Biochemist: Which surface does the binder cover? The target is a DUF721 domain-containing protein from Bacteroidia, and the design is a 73-residue minibinder.

Target sequence: MRKRNTESIGEVLRQFFEENQFFKRKFAESRAVTGWSKLLGSMISSYTTNIYLRNGVLYVSLSSSVLRSELMMAKDKLIAKLNEHAGMPVVNDIVFR

Starting binder: SEEEKRRLEREIKRDIKEIARLMRELGVSEEEVENIYSQLERILRRVEREGPVSAYRIFLDYLKFLLSLLRFR

Folding the sequences together gives this model.
Amino acid sequence: MRKRNTESIGEVLRQFFEENQFFKRKFAESRAVTGWSKLLGSMISSYTTNIYLRNGVLYVSLSSSVLRSELMMAKDKLIAKLNEHAGMPVVNDIVFR
Amino acid sequence: SEEEKRRLEREIKRDIKEIARLMRELGVSEEEVENIYSQLERILRRVEREGPVSAYRIFLDYLKFLLSLLRFR
Repeated sequence: MRKRNTESIGEVLRQFFEENQFFKRKFAESRAVTGWSKLLGSMISSYTTNIYLRNGVLYVSLSSSVLRSELMMAKDKLIAKLNEHAGMPVVNDIVFR
Repeated sequence: SEEEKRRLEREIKRDIKEIARLMRELGVSEEEVENIYSQLERILRRVEREGPVSAYRIFLDYLKFLLSLLRFR
């Protein structure tokens, strides 16, 4: 068995994402969607009833109109934080519902 | 067991075909689908030699999950 200078299976899978822009972007999109709860915390997550990313737009449904208004005022910062978490710019806008 | 390993490998081949099918449904060019298919088959042959086969299956399930993100309207 030759292990010297041989990539591990984990490194091979990681390289698969780096070499394939389609899946690299899909991975980043998944991180942006799942990152909503991680970045905003459990309280805001408890008011989030639906969330998905389509064509660069993150659609977020909230059960609190006050929270919805507050988050709308912070939209640009949220976009920046989500893209930083995703590792590439996959969110261009957020639509609050 | 060796029988379980062979079963897992057959399931992985089926999963790779399913990933290719999903990519085609999403409008991905046949050239790119074939390139991805070839890469996934090459990784399978390496996993067959070095393992772990089960970890590769989990990875393929994750790829199918990523493809599902494009199915929302």

Structural biologist: Mainly a hydrophobic, helical surface, running from target I9, V12 and L13 to the phenylalanines F16, F17, F22, F23 and F27. Binder helices 2 and 3 cover most of it, while the binder's tail reaches target Y52 and R54 on a strand. Every structure we discuss, and every gain, loss or lack of effect, is a computational estimate rather than a measurement.

Biochemist: What do the binder substitutions A55S in helix 3 and F72M in the tail do in trial 1?

Structural biologist: Predicted binding is much stronger, and this becomes the current lead. S55 meets target I9, where alanine had no steady contact. Position 72 trades target Y52 and R54 for E29 and S30, the binder shifts, and its Y62 gains a hydrogen bond to the target L13 backbone. Flexible methionine may allow a better seating, but neither substitution is tested alone.

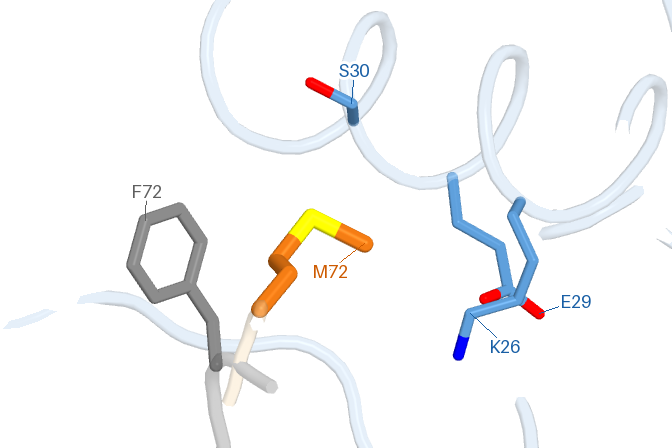
F72M, with the old binder laid onto the new pose, the old side chain gray, the new one orange, and target K26, E29 and S30 blue. These views use one predicted model apiece and draw its polar contacts as dashes; only those that persist from model to model count as bonds in the text.

Biochemist: And trial 2, with L40Q in helix 2 and L66F and L70V in helix 3?

Structural biologist: It is a far poorer predicted binder, with no reliable placement. In the current lead, these leucines together cover target F16, F22 and F23. Adding polarity while reshaping the hydrophobic side chains probably spoils the fit against those rings.

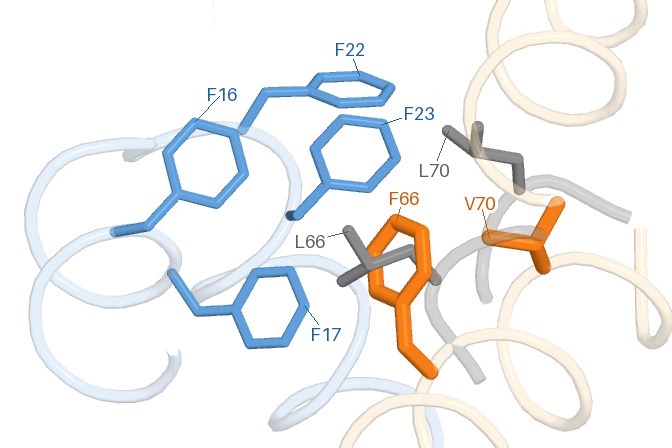
L66F and L70V beside target F16, F17, F22 and F23.

Biochemist: Trial 3 puts S55N, F59N and L66K into helix 3. What follows?

Structural biologist: The set is predicted to be very harmful, and no convincing arrangement emerges. S55 lay against target I9, F59 against target L13, and L66 against target F16 and F23. Burying amides and a charge on this oily surface is likely costly, since they must shed water.

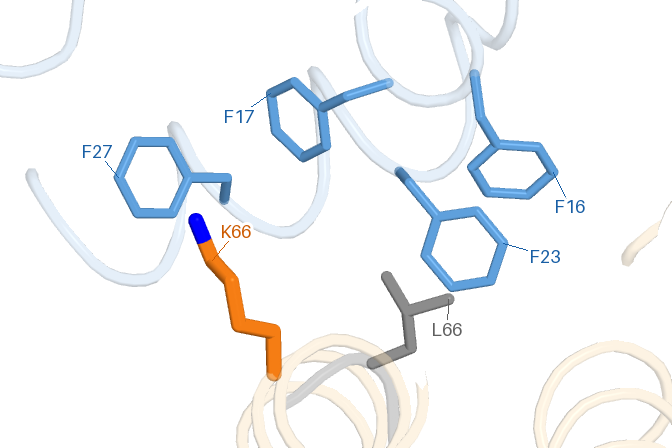
L66K, with the variant overlaid on the earlier design's pose, near target F16, F17, F23 and F27.

Biochemist: How about L40F and L69F in trial 4?

Structural biologist: The modelled interface deteriorates sharply. F40 keeps target F16 and adds F23, while F69 keeps target K26 and F27 and adds S30. Elsewhere, however, binder S55, L66 and M72 lose target I9, F16 and E29, respectively. The larger rings may win their contacts at the expense of the wider fit.

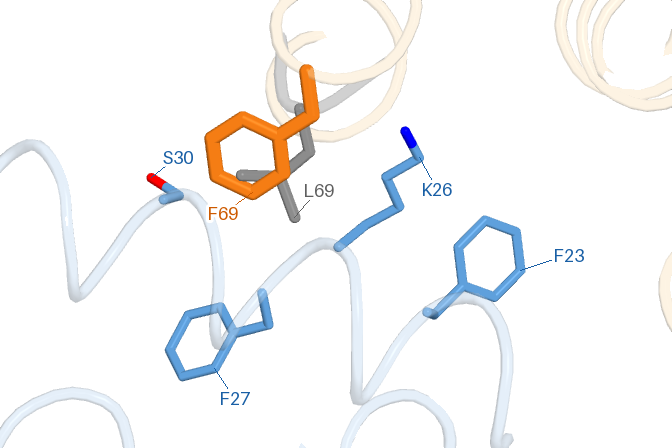
L69F with target F23, K26, F27 and S30.

Biochemist: Trial 5 pairs I58Y with L66A, both in helix 3. How does it fare?

Structural biologist: Predicted binding is much weaker. Y58 retains target I9 and reaches G10, while A66 keeps target F23 but exchanges F16 for F17. The hydrogen bonds from binder Q39 to target N20 and from binder Y62 to target L13 disappear. Alanine may be too small to fill leucine's place, though the tyrosine could also contribute.

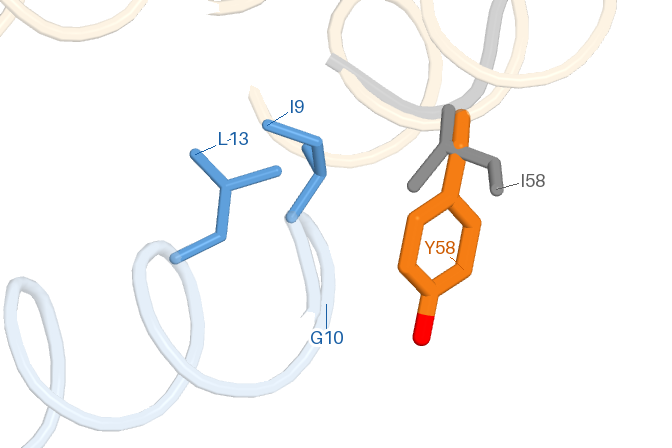
I58Y near target I9, G10 and L13.

Biochemist: What comes of S55A, Y62F and R73P in trial 6?

Structural biologist: This is a better predicted binder and becomes the current lead, with M72 carried along. The restored A55 still contacts target I9, so that contact needs no serine. In helix 3, F62 gives up the backbone hydrogen bond but adds target F17 to L13 and F16. Binder I36 also gains target F23, and binder L66 gains target F17. P73, like the arginine, only grazes the target strand. Removing the tyrosine hydroxyl plausibly suits this nonpolar patch, although the three effects cannot be separated.

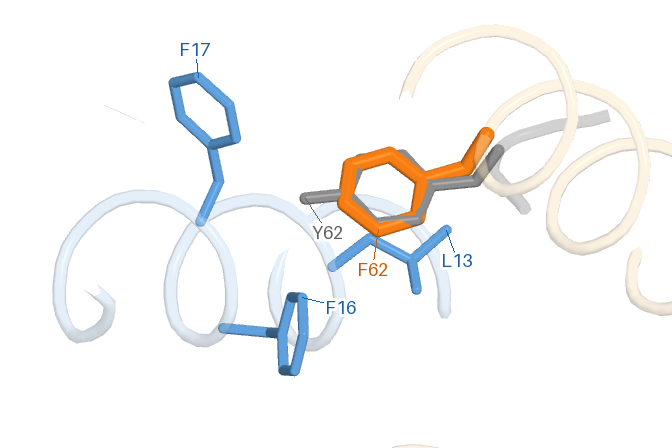
Y62F among target L13, F16 and F17.

Biochemist: Trial 7 brings I36N, L69G and M72Q. What is the effect?

Structural biologist: They are predicted to destabilize the complex greatly. In helix 2, N36 forms a hydrogen bond to target N20 but loses F16. G69 lets go of target K26 and F27, and Q72 leaves target E29 and S30 as the binder repositions. The new hydrogen bond apparently cannot repay the lost packing, and glycine may also loosen helix 3.

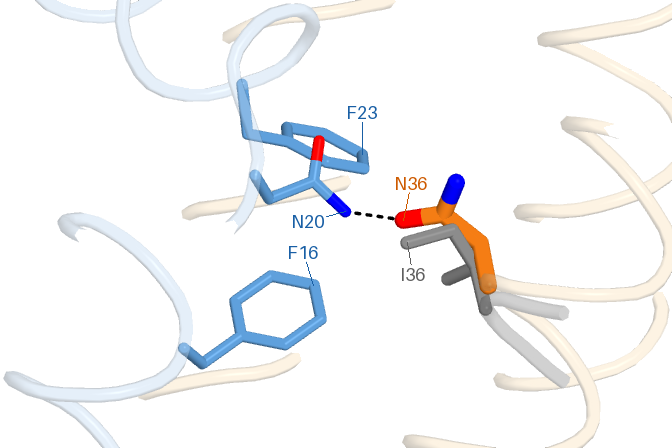
I36N beside target F16, N20 and F23.

Biochemist: And R46M, F65L and P73Y in trial 8?

Structural biologist: Predicted binding is weaker. In helix 2, M46 still touches target V12 but lacks arginine's salt bridge to target E7 and hydrogen bond to its backbone. In helix 3, L65 loses the ring's contacts with target F17 and F27. Y73 now rests on target Y52 and L53 and hydrogen-bonds to the latter's backbone, seemingly too little compensation.

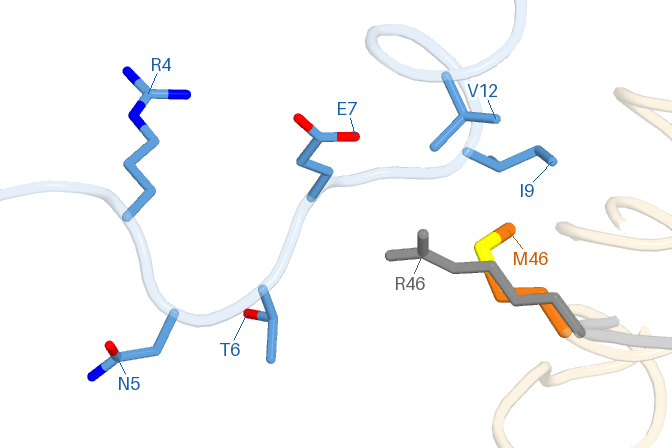
R46M with the target segment around E7, I9 and V12.

Biochemist: Where do I58W, F65I and M72S take trial 9?

Structural biologist: To a much poorer predicted binder. W58 extends from target I9 onto V12 and L13, but binder I43 loses those same two partners, suggesting that tryptophan displaces a neighbour. Meanwhile, I65 fails to hold target F17 and F27, and S72 drops target E29 and S30.

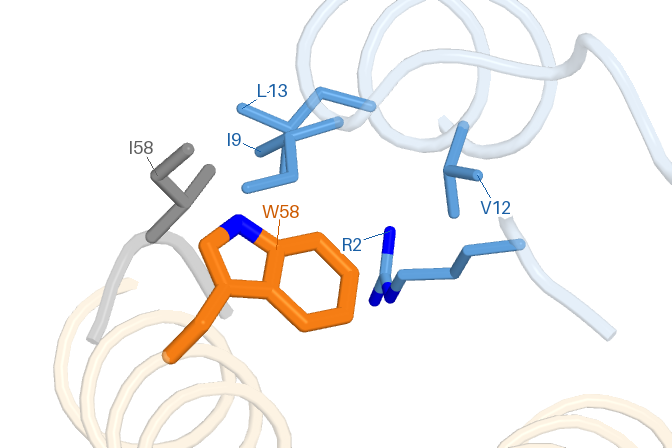
I58W alongside target R2, I9, V12 and L13.

Biochemist: Trial 10 changes the end of helix 3 with L66R, L69I and L70Y. What happens?

Structural biologist: The combination is predicted to be severely harmful, leaving the binder's position uncertain. The leucines covered the target's phenylalanine cluster and K26. Arginine's charge amid those rings is a plausible cause, but the other two shape changes may matter too.

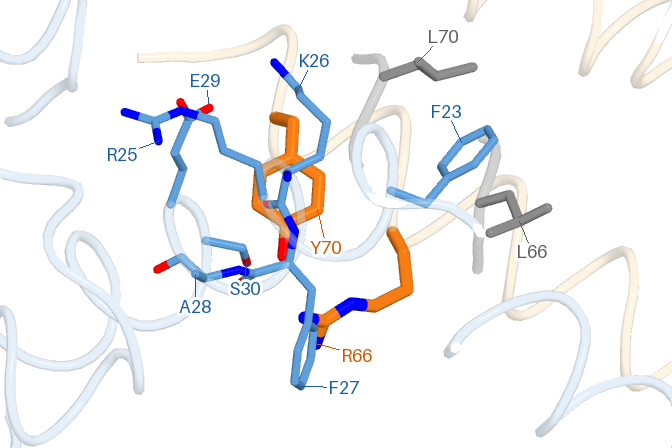
L70Y and L66R, with the variant superposed on the earlier design's pose, near target F23, K26, F27 and S30.

Biochemist: What about trial 11, with V28F, Q39H and P73D?

Structural biologist: Predicted binding is far weaker, and there is no trustworthy model of the new contacts. V28, in the loop after helix 1, sat against target F22. Q39, in helix 2, touched target F16 and hydrogen-bonded to N20, a double role that histidine may not reproduce. P73 had little contact to lose.

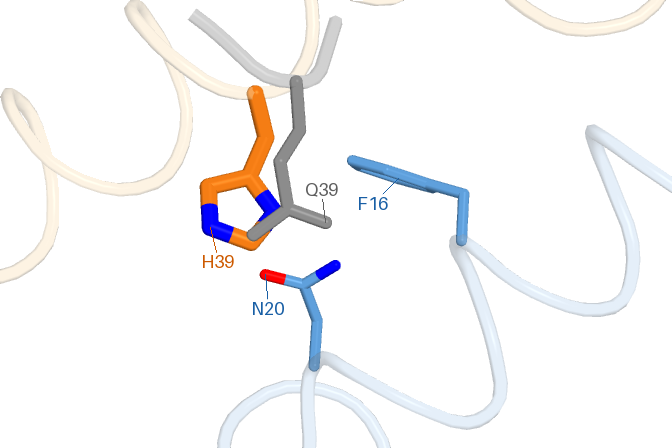
Q39H next to target F16 and N20.

Biochemist: Trial 12 combines A55G and L70W. What is the verdict?

Structural biologist: The modelled interface deteriorates markedly. G55 loses target I9, while W70 spreads beyond target F22 and F23 to K26 and F27. The binder moves, its M23 and I36 losing target F23 and its I43 losing target F16. The bulky indole may lever those residues away, with glycine loosening the other end of helix 3.

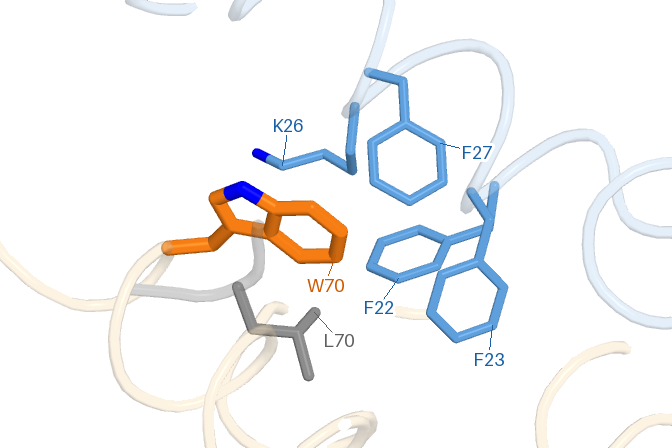
L70W with target F22, F23, K26 and F27.

Biochemist: How do L66F and P73I do in trial 13?

Structural biologist: They are predicted to destabilize the complex substantially. F66 keeps target F16 and F23 but swaps F17 for F22. Binder F62 also loses target F17, and target F23 leaves binder M23 and I36 while gaining helix 3 partners. Since I73 only brushes target Y52, I suspect the added ring disturbs the central packing.

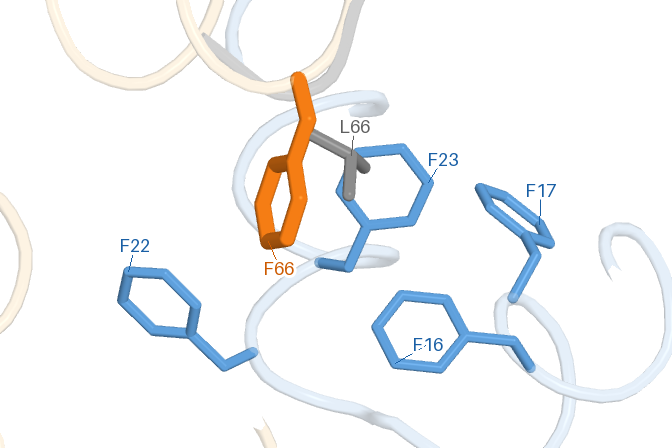
L66F amid target F16, F17, F22 and F23.

Biochemist: And trial 14, with V28Y and F62L?

Structural biologist: That is a far poorer predicted binder. Y28 keeps target F22, L62 holds target L13 and F17 but loses F16, and binder M72 loses target E29. Leucine may span this patch less well than a ring, but such modest contact changes do not fully explain so large a drop.

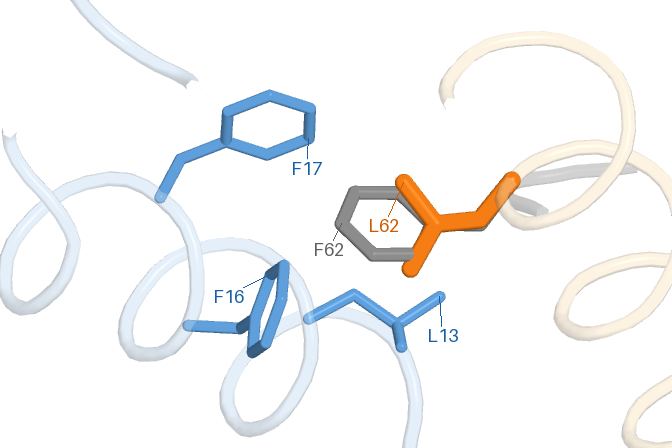
F62L beside target L13, F16 and F17.

Biochemist: What if F62L comes with F65W, as in trial 15?

Structural biologist: Predicted binding is again much weaker, and the binder cannot be placed with confidence. Its two phenylalanines jointly covered target L13, F16, F17 and F27. A larger ring at 65 apparently cannot make up for a smaller side chain at 62, and may itself fit badly.

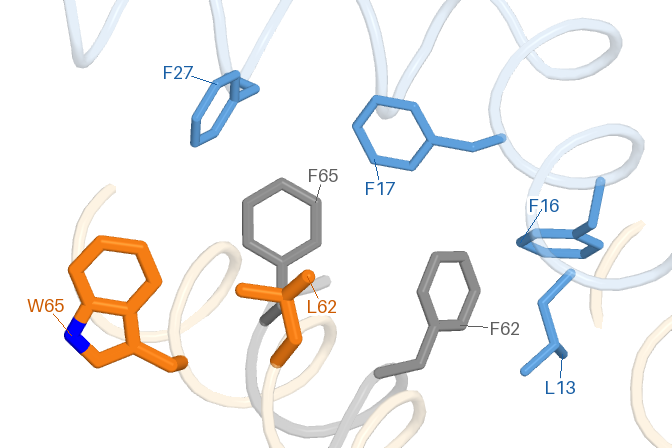
F62L and F65W near target L13, F16, F17 and F27.

Biochemist: Trial 16 has Q39M, L70K and P73F. How does it compare?

Structural biologist: It is predicted to be highly harmful. M39 keeps target F16 but loses the hydrogen bond to N20. K70 abandons target F22 and F23 and merely skims K26, while F73 makes only glancing contact around target Y52. The binder shifts, taking its A55 and I58 off target I9. Lysine's charge probably suits the rings less well than leucine does.

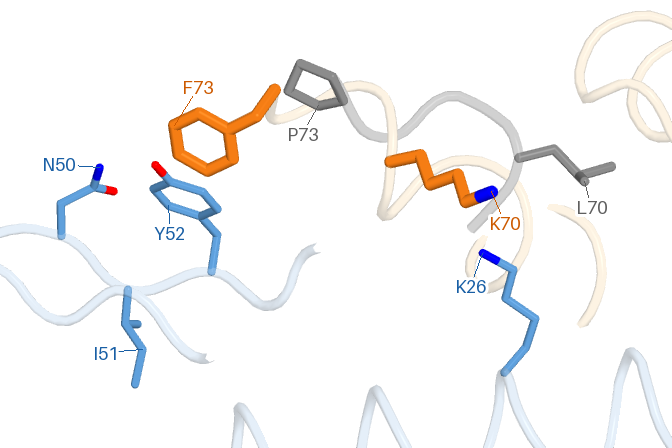
P73F and L70K, with the old binder laid onto the new pose, near target K26, N50, I51 and Y52.

Biochemist: What do L26G in helix 1, L40F and L69V give in trial 17?

Structural biologist: A poorer predicted binder. Binder G26 loses a faint contact with target F22. F40 still meets target F16, and V69 target K26 and F27. Binder L66, however, loses target F16, as in trial 4. Both trials contain L40F, hinting that this ring competes with L66 for the same partner.

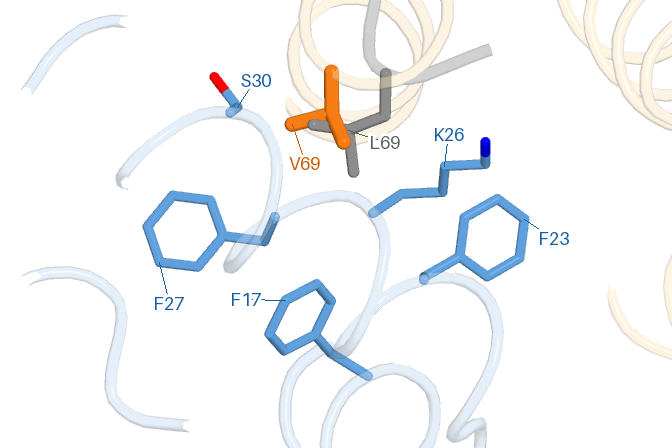
L69V with target F17, F23, K26, F27 and S30.

Biochemist: And L40K with R46K, both in helix 2, in trial 18?

Structural biologist: Predicted binding is far weaker, with no dependable bound arrangement. L40K puts a charge where leucine met target F16. R46K preserves the charge that paired with target E7, but lysine may not match arginine's reach and hydrogen bonding. Either could contribute.

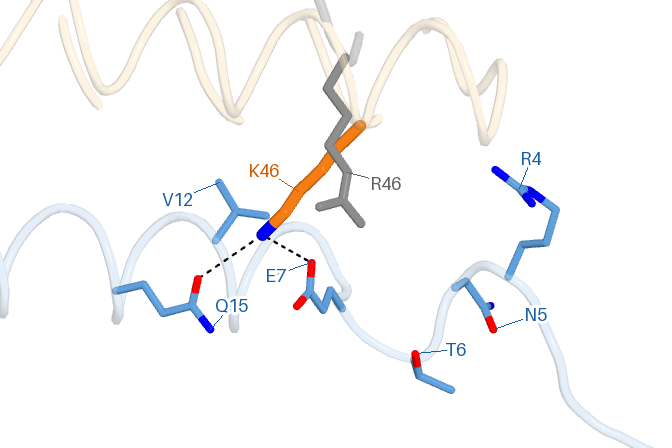
R46K near target E7, V12 and Q15.

Biochemist: Which design comes out best overall?

Structural biologist: The one from trial 6, a far better predicted binder than the start, with a confidently modelled interface. It carries Y62F, F72M and R73P, with position 55 back to alanine.

Final binder: SEEEKRRLEREIKRDIKEIARLMRELGVSEEEVENIYSQLERILRRVEREGPVSAYRIFLDFLKFLLSLLRMP

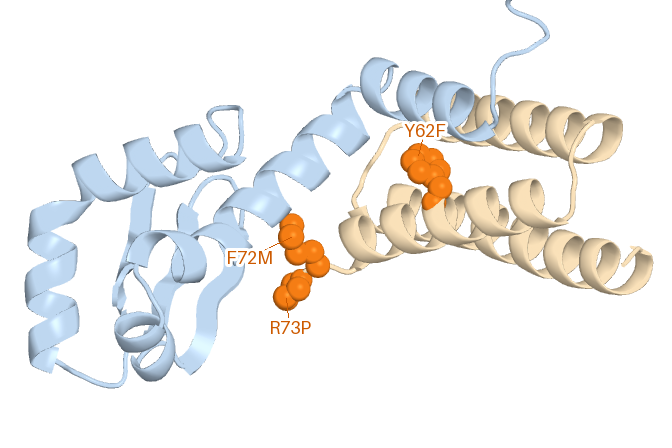
The whole final complex, with the target pale blue, the binder pale orange, and side chains that differ from the start as orange spheres.

Biochemist: So what does this target want from a binder?

Structural biologist: The predictions favor a closely fitted hydrophobic face, though the substitutions came in groups, so each preference is an inference. At the centre, they favor binder phenylalanines at 62 and 65 and leucines at 40, 66, 69 and 70 against the target's rings, supported by binder M23, V28, I36 and I43. Binder V47, A55, I58 and F59 cover target I9 and L13.

At the edges, they favor binder R46 pairing with target E7, binder Q39 hydrogen-bonding to target N20, and methionine at 72 against target E29 and S30. They disfavor charged or polar replacements for the central leucines, cutting those leucines down, and bulkier rings at 40, 58, 66, 69 or 70. On this surface, a bigger side chain often gains contacts of its own while other binder residues lose theirs.